Side-chain changes in a minibinder against a riboflavin kinase domain-containing protein

The target was a riboflavin kinase domain-containing protein from Bacillota.

Target sequence: MGDQVELSGRVATGRGIAGPATGLAWFRAAMRELWGFEPAPGTLNVIAEGDWREVHRLLLSAGTVLVPPSPDVCCSLMVPARLGRAGRAVSAVLFRPLVHGYAPAQLEFLAPVRLRDALQLQDGDVVTVTLQDAPPARKWFAAAALSDGPVGPGREPSG

Starting binder sequence: SQEEEIESLLKQIKKKNKNKGDNIEKFLKDIEEEFKETDDPKEFKEILSDQIIVLRKVLKALSQ

Predicted structure:
């Protein structure tokens, strides 16, 4: 079954677990191996306004597992994503850590570009999130990262 | 049973890495709480089956 989840969410500044990891050599290498890209610094945080339980179901049924080399760092699940706003869309990876107390509606995204810049996002902006079963990772992000719509002037570089 | 298999897989994961196993166990409890409101016993069995799949993926990765 080709599972797909689509929902709306609002961009927020908040606690993300993967954001600090984007600068770590082991994490960058893992993202390259699994998904074919090294992440831009930081993650985009989005609070789901749709059915986040369907997101959790997809992560459980189809997620790619990341098992960090450090014994003190938690595992995570990841699925491919598309984030859309105002007629533009960018490919990303949803990241969910396997820990207690991570807010159920919190969505955290990695991409080879800064998603706030690529989609011209500020806190409170609404994005459409589409999640699906993992495609061949290297083809998915190499093409999407290079050709996903124009990036306009006036981008805000941080969130 | 699914519950017995989950317990066995968690035990094996904890033998390889206690911290990861403990964190995953707590995560799975959170998932079960999220879905305790379901009226569909089939959905709950599917959630447990999916948990087993995740645990097997983690154990496989830890065994490499």
């Amino acid at each position: 079954m080709g599972d797909q989840v689509e929902l709306s969410g609002r961009v927020a500044t908040g606690r993300g677990i993967a954001g600090p990891a984007t600068g770590l050599a082991w994490f960058r290498a893992a993202m390259r191996e699994l998904w074919g890209f090294e992440p831009a610094p930081g993650t985009l945080n989005v609070i789901a306004e749709g059915d986040w339980r369907e997101v959790h179901r997809l992560l459980l049924s189809a997620g790619t597992v990341l098992v960090p080399p450090s014994p003190d760092v938690c595992c995570s699940l990841m699925v491919p994503a598309r984030l859309g706003r105002a007629g533009r869309a960018v490919s990303a990876v949803l990241f969910r850590p396997l820990v207690h107390g991570y807010a159920p509606a919190q969505l955290e995204f990695l991409a080879p570009v800064r998603l706030r810049d690529a989609l011209q996002l500020q806190d409170g902006d609404v994005v459409t999130v589409t999640l699906q079963d993992a495609p061949p990772a290297r083809k998915w992000f190499a093409a999407a990262a290079l050709s996903d719509g124009p990036v306009g002037p006036g981008r805000e570089p941080s969130g | 049973s699914q519950e017995e298999e989950i317990e066995s897989l968690l035990k094996q994961i904890k033998k390889k890495n206690k911290n990861k196993g403990d964190n995953i166990e707590k995560f799975l409890k959170d998932i079960e709480e999220e879905f305790k409101e379901t009226d569909d016993p089939k959905e709950f069995k599917e959630i447990l089956s999916d948990q087993i799949i995740v645990l097997r993926k983690v154990l496989k990765a830890l065994s490499q």

All structures and binding effects described here were computed, and none was measured.

The first mutant, K20A/F35M, changed the binder's helix 2. K20 had lain against target V67, P68 and C75 and hydrogen-bonded to the backbone of P68, S70 and V73, while F35 touched target R53 and R57. The pair was predicted to impair binding severely. A20 only grazed C75, and M35 retained R57 alone. Losing the lysine's reach into the target loop probably contributed, and the starting design remained the parent.

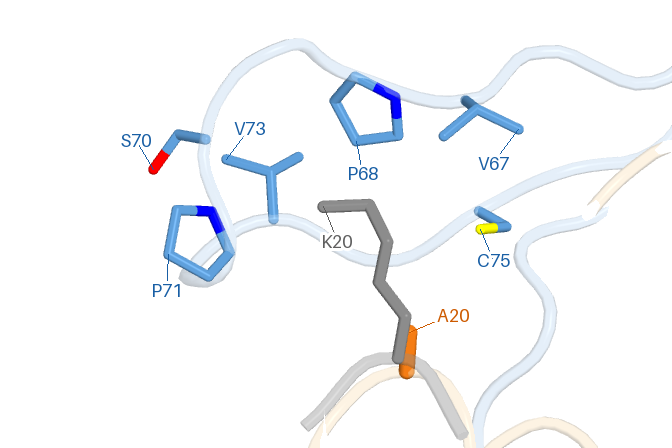
K20A beside the target's V67, P68, S70, V73 and C75, with the old side chain gray, the new one orange and target residues blue. Only one of the repeated predictions is pictured each time, with dashes for its possible hydrogen bonds; the description keeps to bonds found in a majority of the models.

D50S/L62Q altered helix 3, where D50 had formed a salt bridge with target R57 and touched L60 and S61, and L62 had met target V67. Modelled engagement fell sharply. S50 kept only L60, Q62 found no steady partner, and binder K20 lost target P68. Both new polar side chains seemed poor covers for hydrophobic surface.

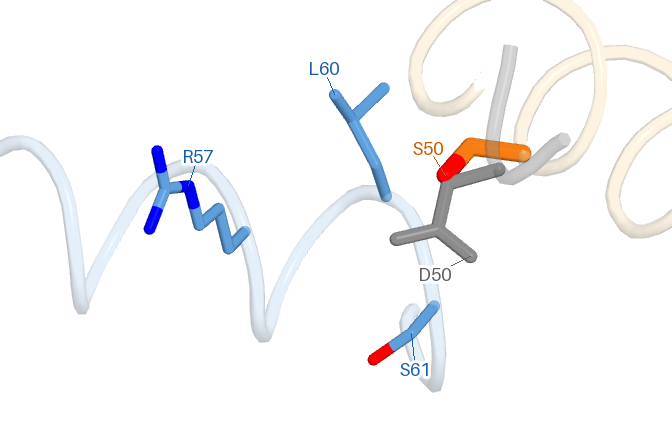
D50S with target R57, L60 and S61.

I31M/E34A replaced two helix 2 residues facing target H56: I31 had rested against it, and E34 had hydrogen-bonded to it while touching W52. In the prediction, this hurt binding. M31 added target L60 and A34 added P104, but these nonpolar contacts apparently did not repay the lost hydrogen bond.

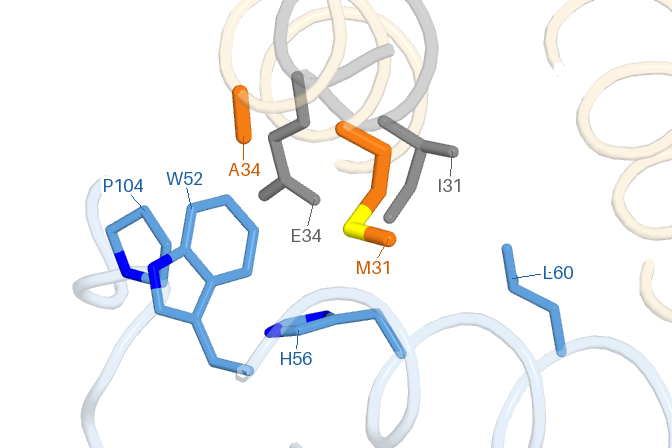
I31M/E34A with target W52, H56, L60 and P104.

E46M/D50I removed two helix 3 carboxylates that had paired with target R57. The mutant was expected to bind more weakly. M46 made no lasting contact, while I50 kept target L60 and S61. Whether the lost charges or the shapes of the replacements mattered more was unclear.

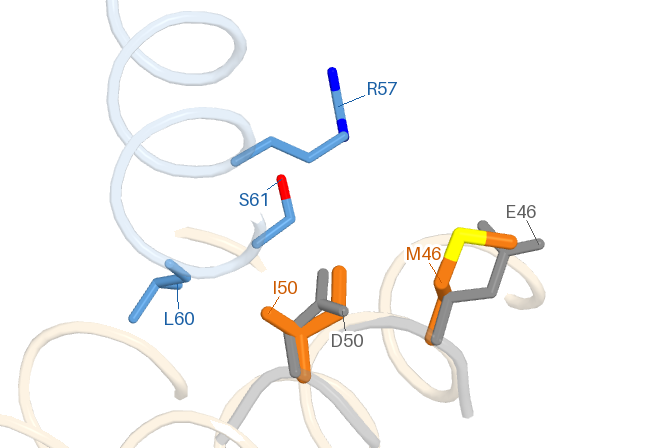
E46M/D50I with target R57, L60 and S61.

E34G/D50Q changed the binder's partners for target W52 and H56 (E34) and for R57, L60 and S61 (D50). Predicted engagement was reduced relative to the parent. G34 made only a backbone hydrogen bond to target R53, and Q50 touched L60 and S61 without a salt bridge. The missing H56 bond was again a plausible cause, as was glycine's low helix propensity.

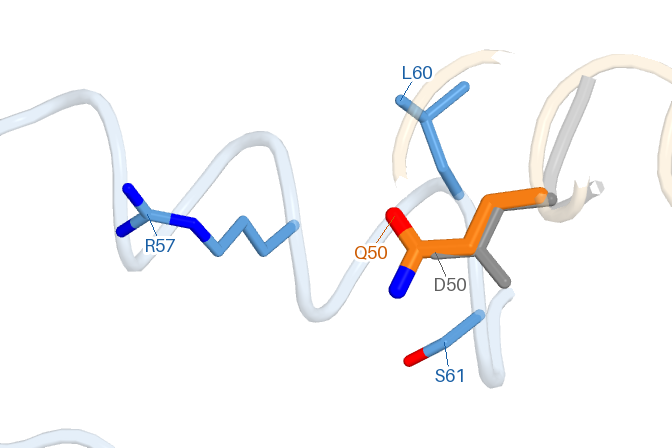
D50Q with target R57, L60 and S61.

In F27I/E46M, the helix 2 phenylalanine had spanned target L60, L98 and V99, and E46 had paired with R57. Together the changes greatly impaired computed binding. I27 touched L98, V99 and H100 but not L60, and M46 was again unengaged. A short, branched side chain probably could not bridge the hydrophobic patch as the ring had.

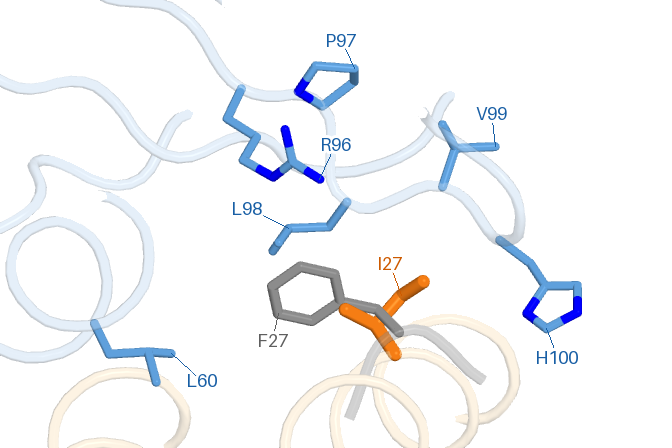
F27I with target L60, L98, V99 and H100.

D30H/I31L altered neighbours in helix 2. D30 had hydrogen-bonded to target H100 and the G101 backbone, and I31 had touched H56. Predicted engagement faded markedly. H30 merely brushed H100 and P104, whereas L31 kept H56 and added L60, which suggested that the aspartate's hydrogen bonds were the larger loss.

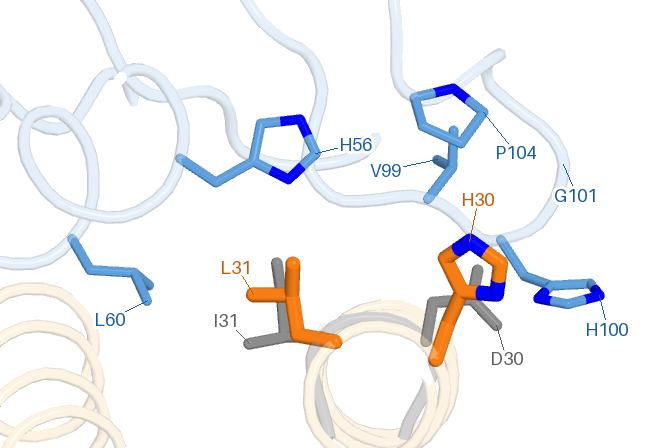
D30H/I31L with target H56, L60, H100 and G101.

N23Q/D50L combined a change in helix 2, where N23 had only skimmed target C74, L98 and V99, with another replacement of D50, the partner of target R57, L60 and S61. The prediction indicated that it helped binding, and it became the parent. Q23 settled against C74 and L50 against L60 and S61, while binder I24, F27 and T38 gained target C75, R96 and R53, respectively. Both D50's and E46's salt bridges to R57 disappeared, so neither appeared essential. Glutamine's reach and leucine's hydrophobic fit may both have helped, though their shares could not be separated.

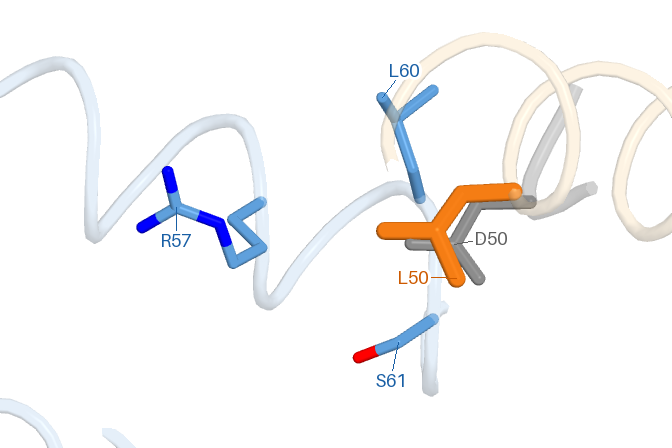
D50L with target R57, L60 and S61.

F27H/I31V was built on this parent, in which F27 touched target L60, R96, L98 and V99, and I31 touched H56. It was expected to weaken binding. H27 kept L98 and V99 and hydrogen-bonded to the V99 backbone, but lost L60 and R96, while V31 no longer reached H56. The smaller side chains probably left this surface less well filled.

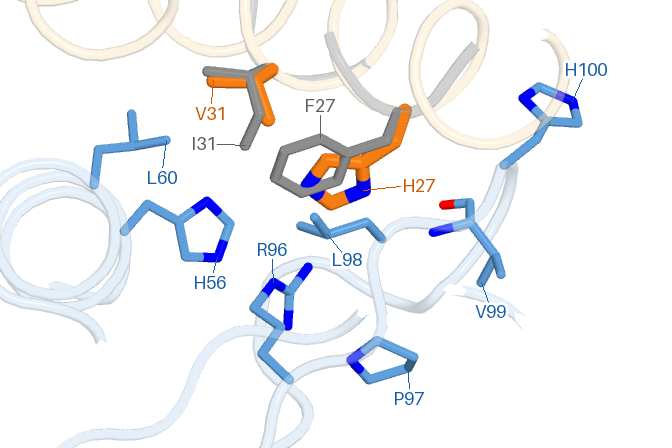
F27H/I31V with target H56, L60, R96, L98 and V99.

K26E/F27R replaced the binder lysine lying against target H100 and the adjacent phenylalanine on the hydrophobic patch. Modelled engagement dropped below the parent's. E26 scarcely met H100. R27 kept L98 and V99 and hydrogen-bonded to H56, but lost L60 and brought positive charge near target R96, a likely source of repulsion.

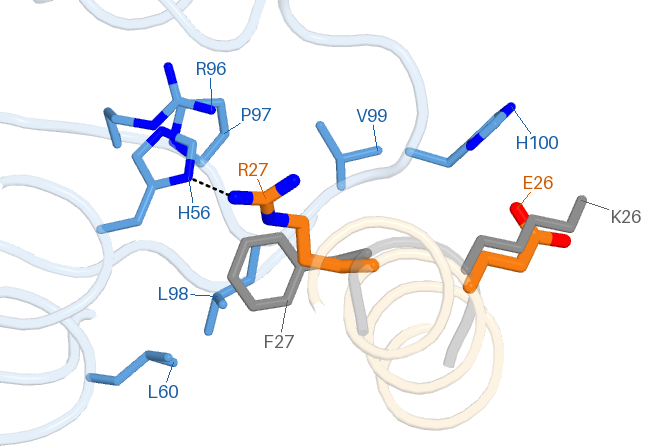
K26E/F27R with target H56, L60, R96, L98, V99 and H100.

F27M/E37K changed the same ring together with E37, which had formed a salt bridge from helix 2 to target R53. The predicted result was a severe impairment of binding. M27 retained only L98 and V99, and K37 had no steady partner. Every replacement of F27 had lost L60, pointing to a need for the ring, although each came with a second change.

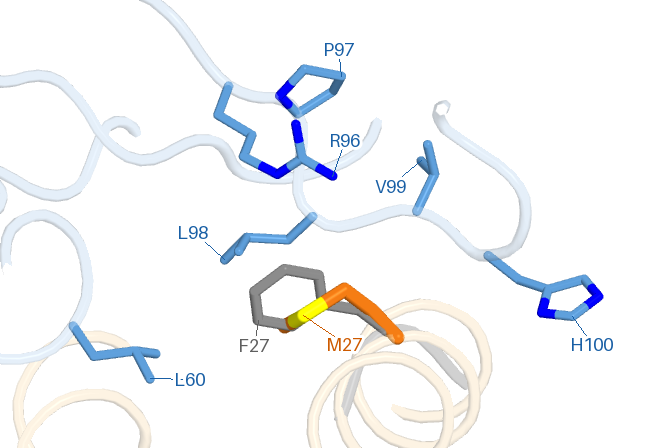
F27M with target L60, R96, L98 and V99.

K26G/V54M removed the side chain resting on target H100 and lengthened a helix 3 residue that touched target L60 and L77. Computed engagement intensified, and this mutant became the parent. G26 hardly touched H100, M54 kept both leucines, and binder Q23 and Q51 gained target V99 and L60, respectively, though a few other contacts lapsed. Methionine may have fitted the leucines more closely, but neither change was tested alone.

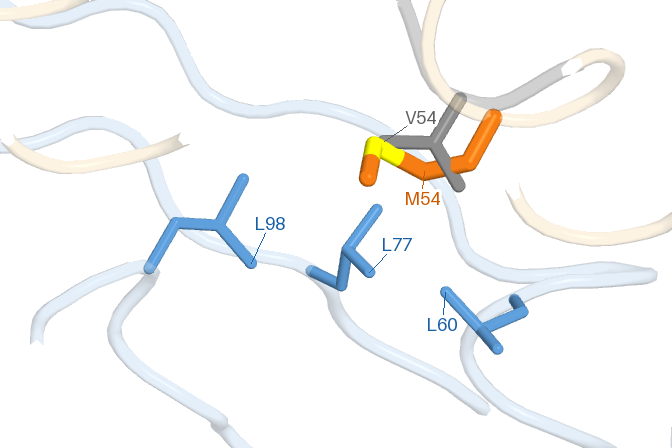
V54M with target L60, L77 and L98.

L50W/A61I enlarged two helix 3 residues. In the new parent, L50 touched target R57, L60 and S61, and A61 grazed V65 and V67. The model suggested that this hurt binding. W50 kept the same partners and I61 met V67, but binder M54 lost target L60, perhaps because the added bulk disturbed the seating of the helix.

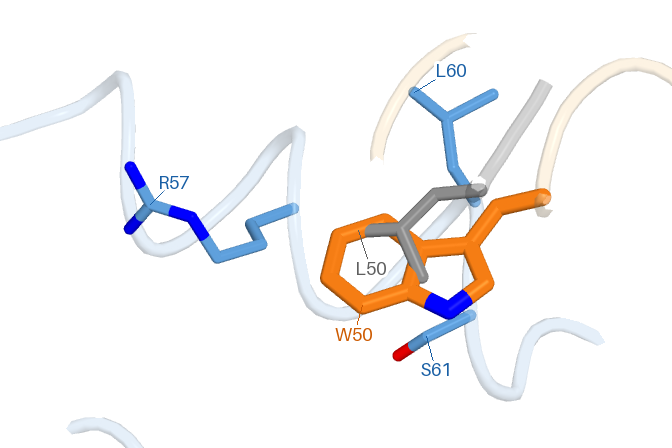
L50W with target R57, L60 and S61.

E37M/E43M removed the binder's salt bridges to target R53 and R57, respectively; E43, in helix 3, had also sat near the like-charged target E54. The pair was expected to leave binding about as it was, and the parent was retained. Neither methionine made steady contact, though binder I47 met R57. These salt bridges may have contributed little, or relief of the repulsion may have offset their loss.

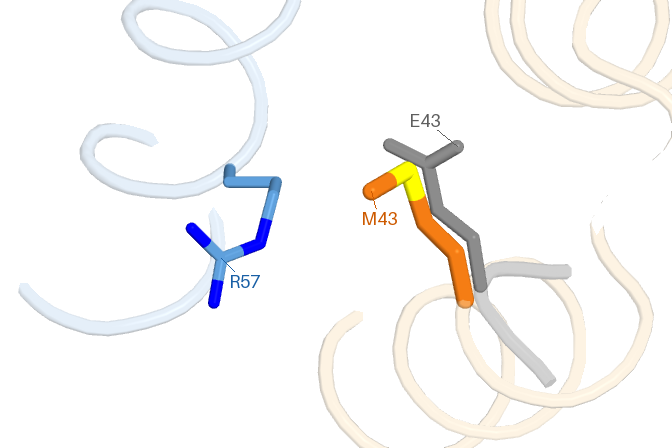
E43M with target R57.

Q23I/V58W replaced the helix 2 glutamine touching target C74 and V99 and the helix 3 valine touching target V65. Predicted engagement was far below the parent's, and the mutant could not be placed on the target with confidence. Its contacts therefore offered no explanation, although branching at position 23 or bulk at 58 might have been hard to accommodate.

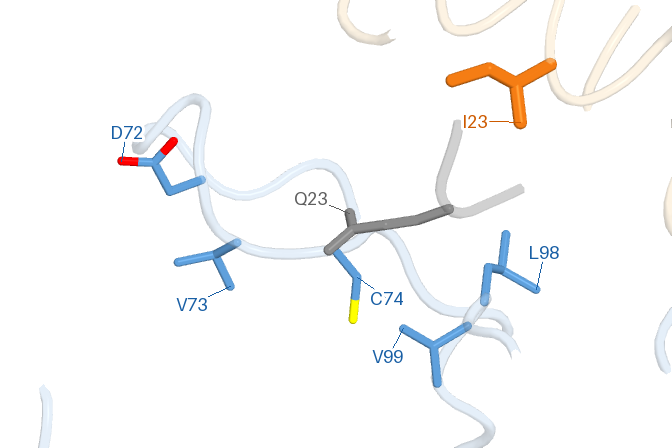
Q23I, laid onto the parent's pose, with target C74, L98 and V99.

K57R/V58Q altered helix 3, where K57 had hydrogen-bonded to the backbone of target G63 and V58 had touched V65. The changes had no clear effect on predicted binding, so the parent stood. R57 of the binder bonded to the backbone of target L59, L60, S61 and G63, and Q58 kept V65, while binder Q23 lost target V99. The added hydrogen bonds may have done little more than replace bonds to water.

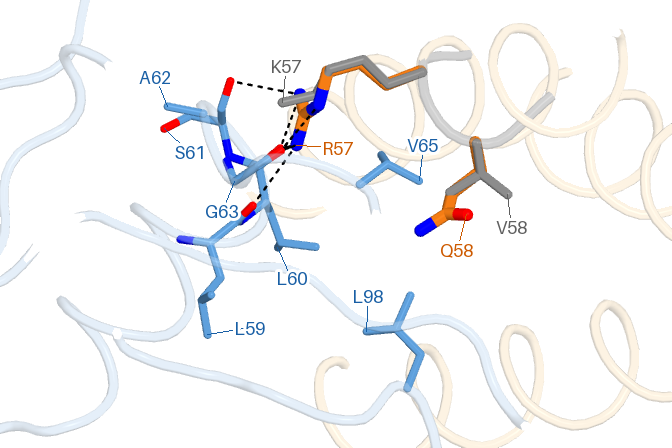
K57R/V58Q with target L59, L60, S61, G63 and V65.

The best design carried N23Q/K26G/D50L/V54M. It had a confidently modelled interface and was predicted to bind far better than the starting design.

Final binder sequence: SQEEEIESLLKQIKKKNKNKGDQIEGFLKDIEEEFKETDDPKEFKEILSLQIIMLRKVLKALSQ

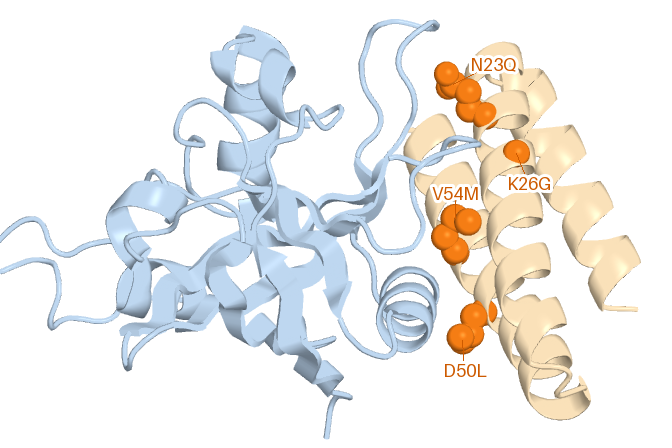
The final complex, with the target pale blue, the binder pale orange and side chains that differ from the start as orange spheres.

Although changes were only ever tested in pairs, the predictions favored a hydrophobic centre around target L60: phenylalanine at binder position 27, reaching across to L98 and V99, with leucine at 50 and methionine at 54. Around it, they favored binder K20 for the backbone of the target's P68 to V73 loop, Q23 against C74, D30 for H100 and G101, and I31 and E34 for H56. Binder positions 26, 37, 43, 57 and 58 tolerated at least one replacement, and salt bridges to target R53 and R57 seemed dispensable. The predictions argued against shortening K20, replacing F27, giving up the hydrogen bonds of D30 or E34, placing positive charge near target R96, and introducing tryptophan at binder position 50 or 58.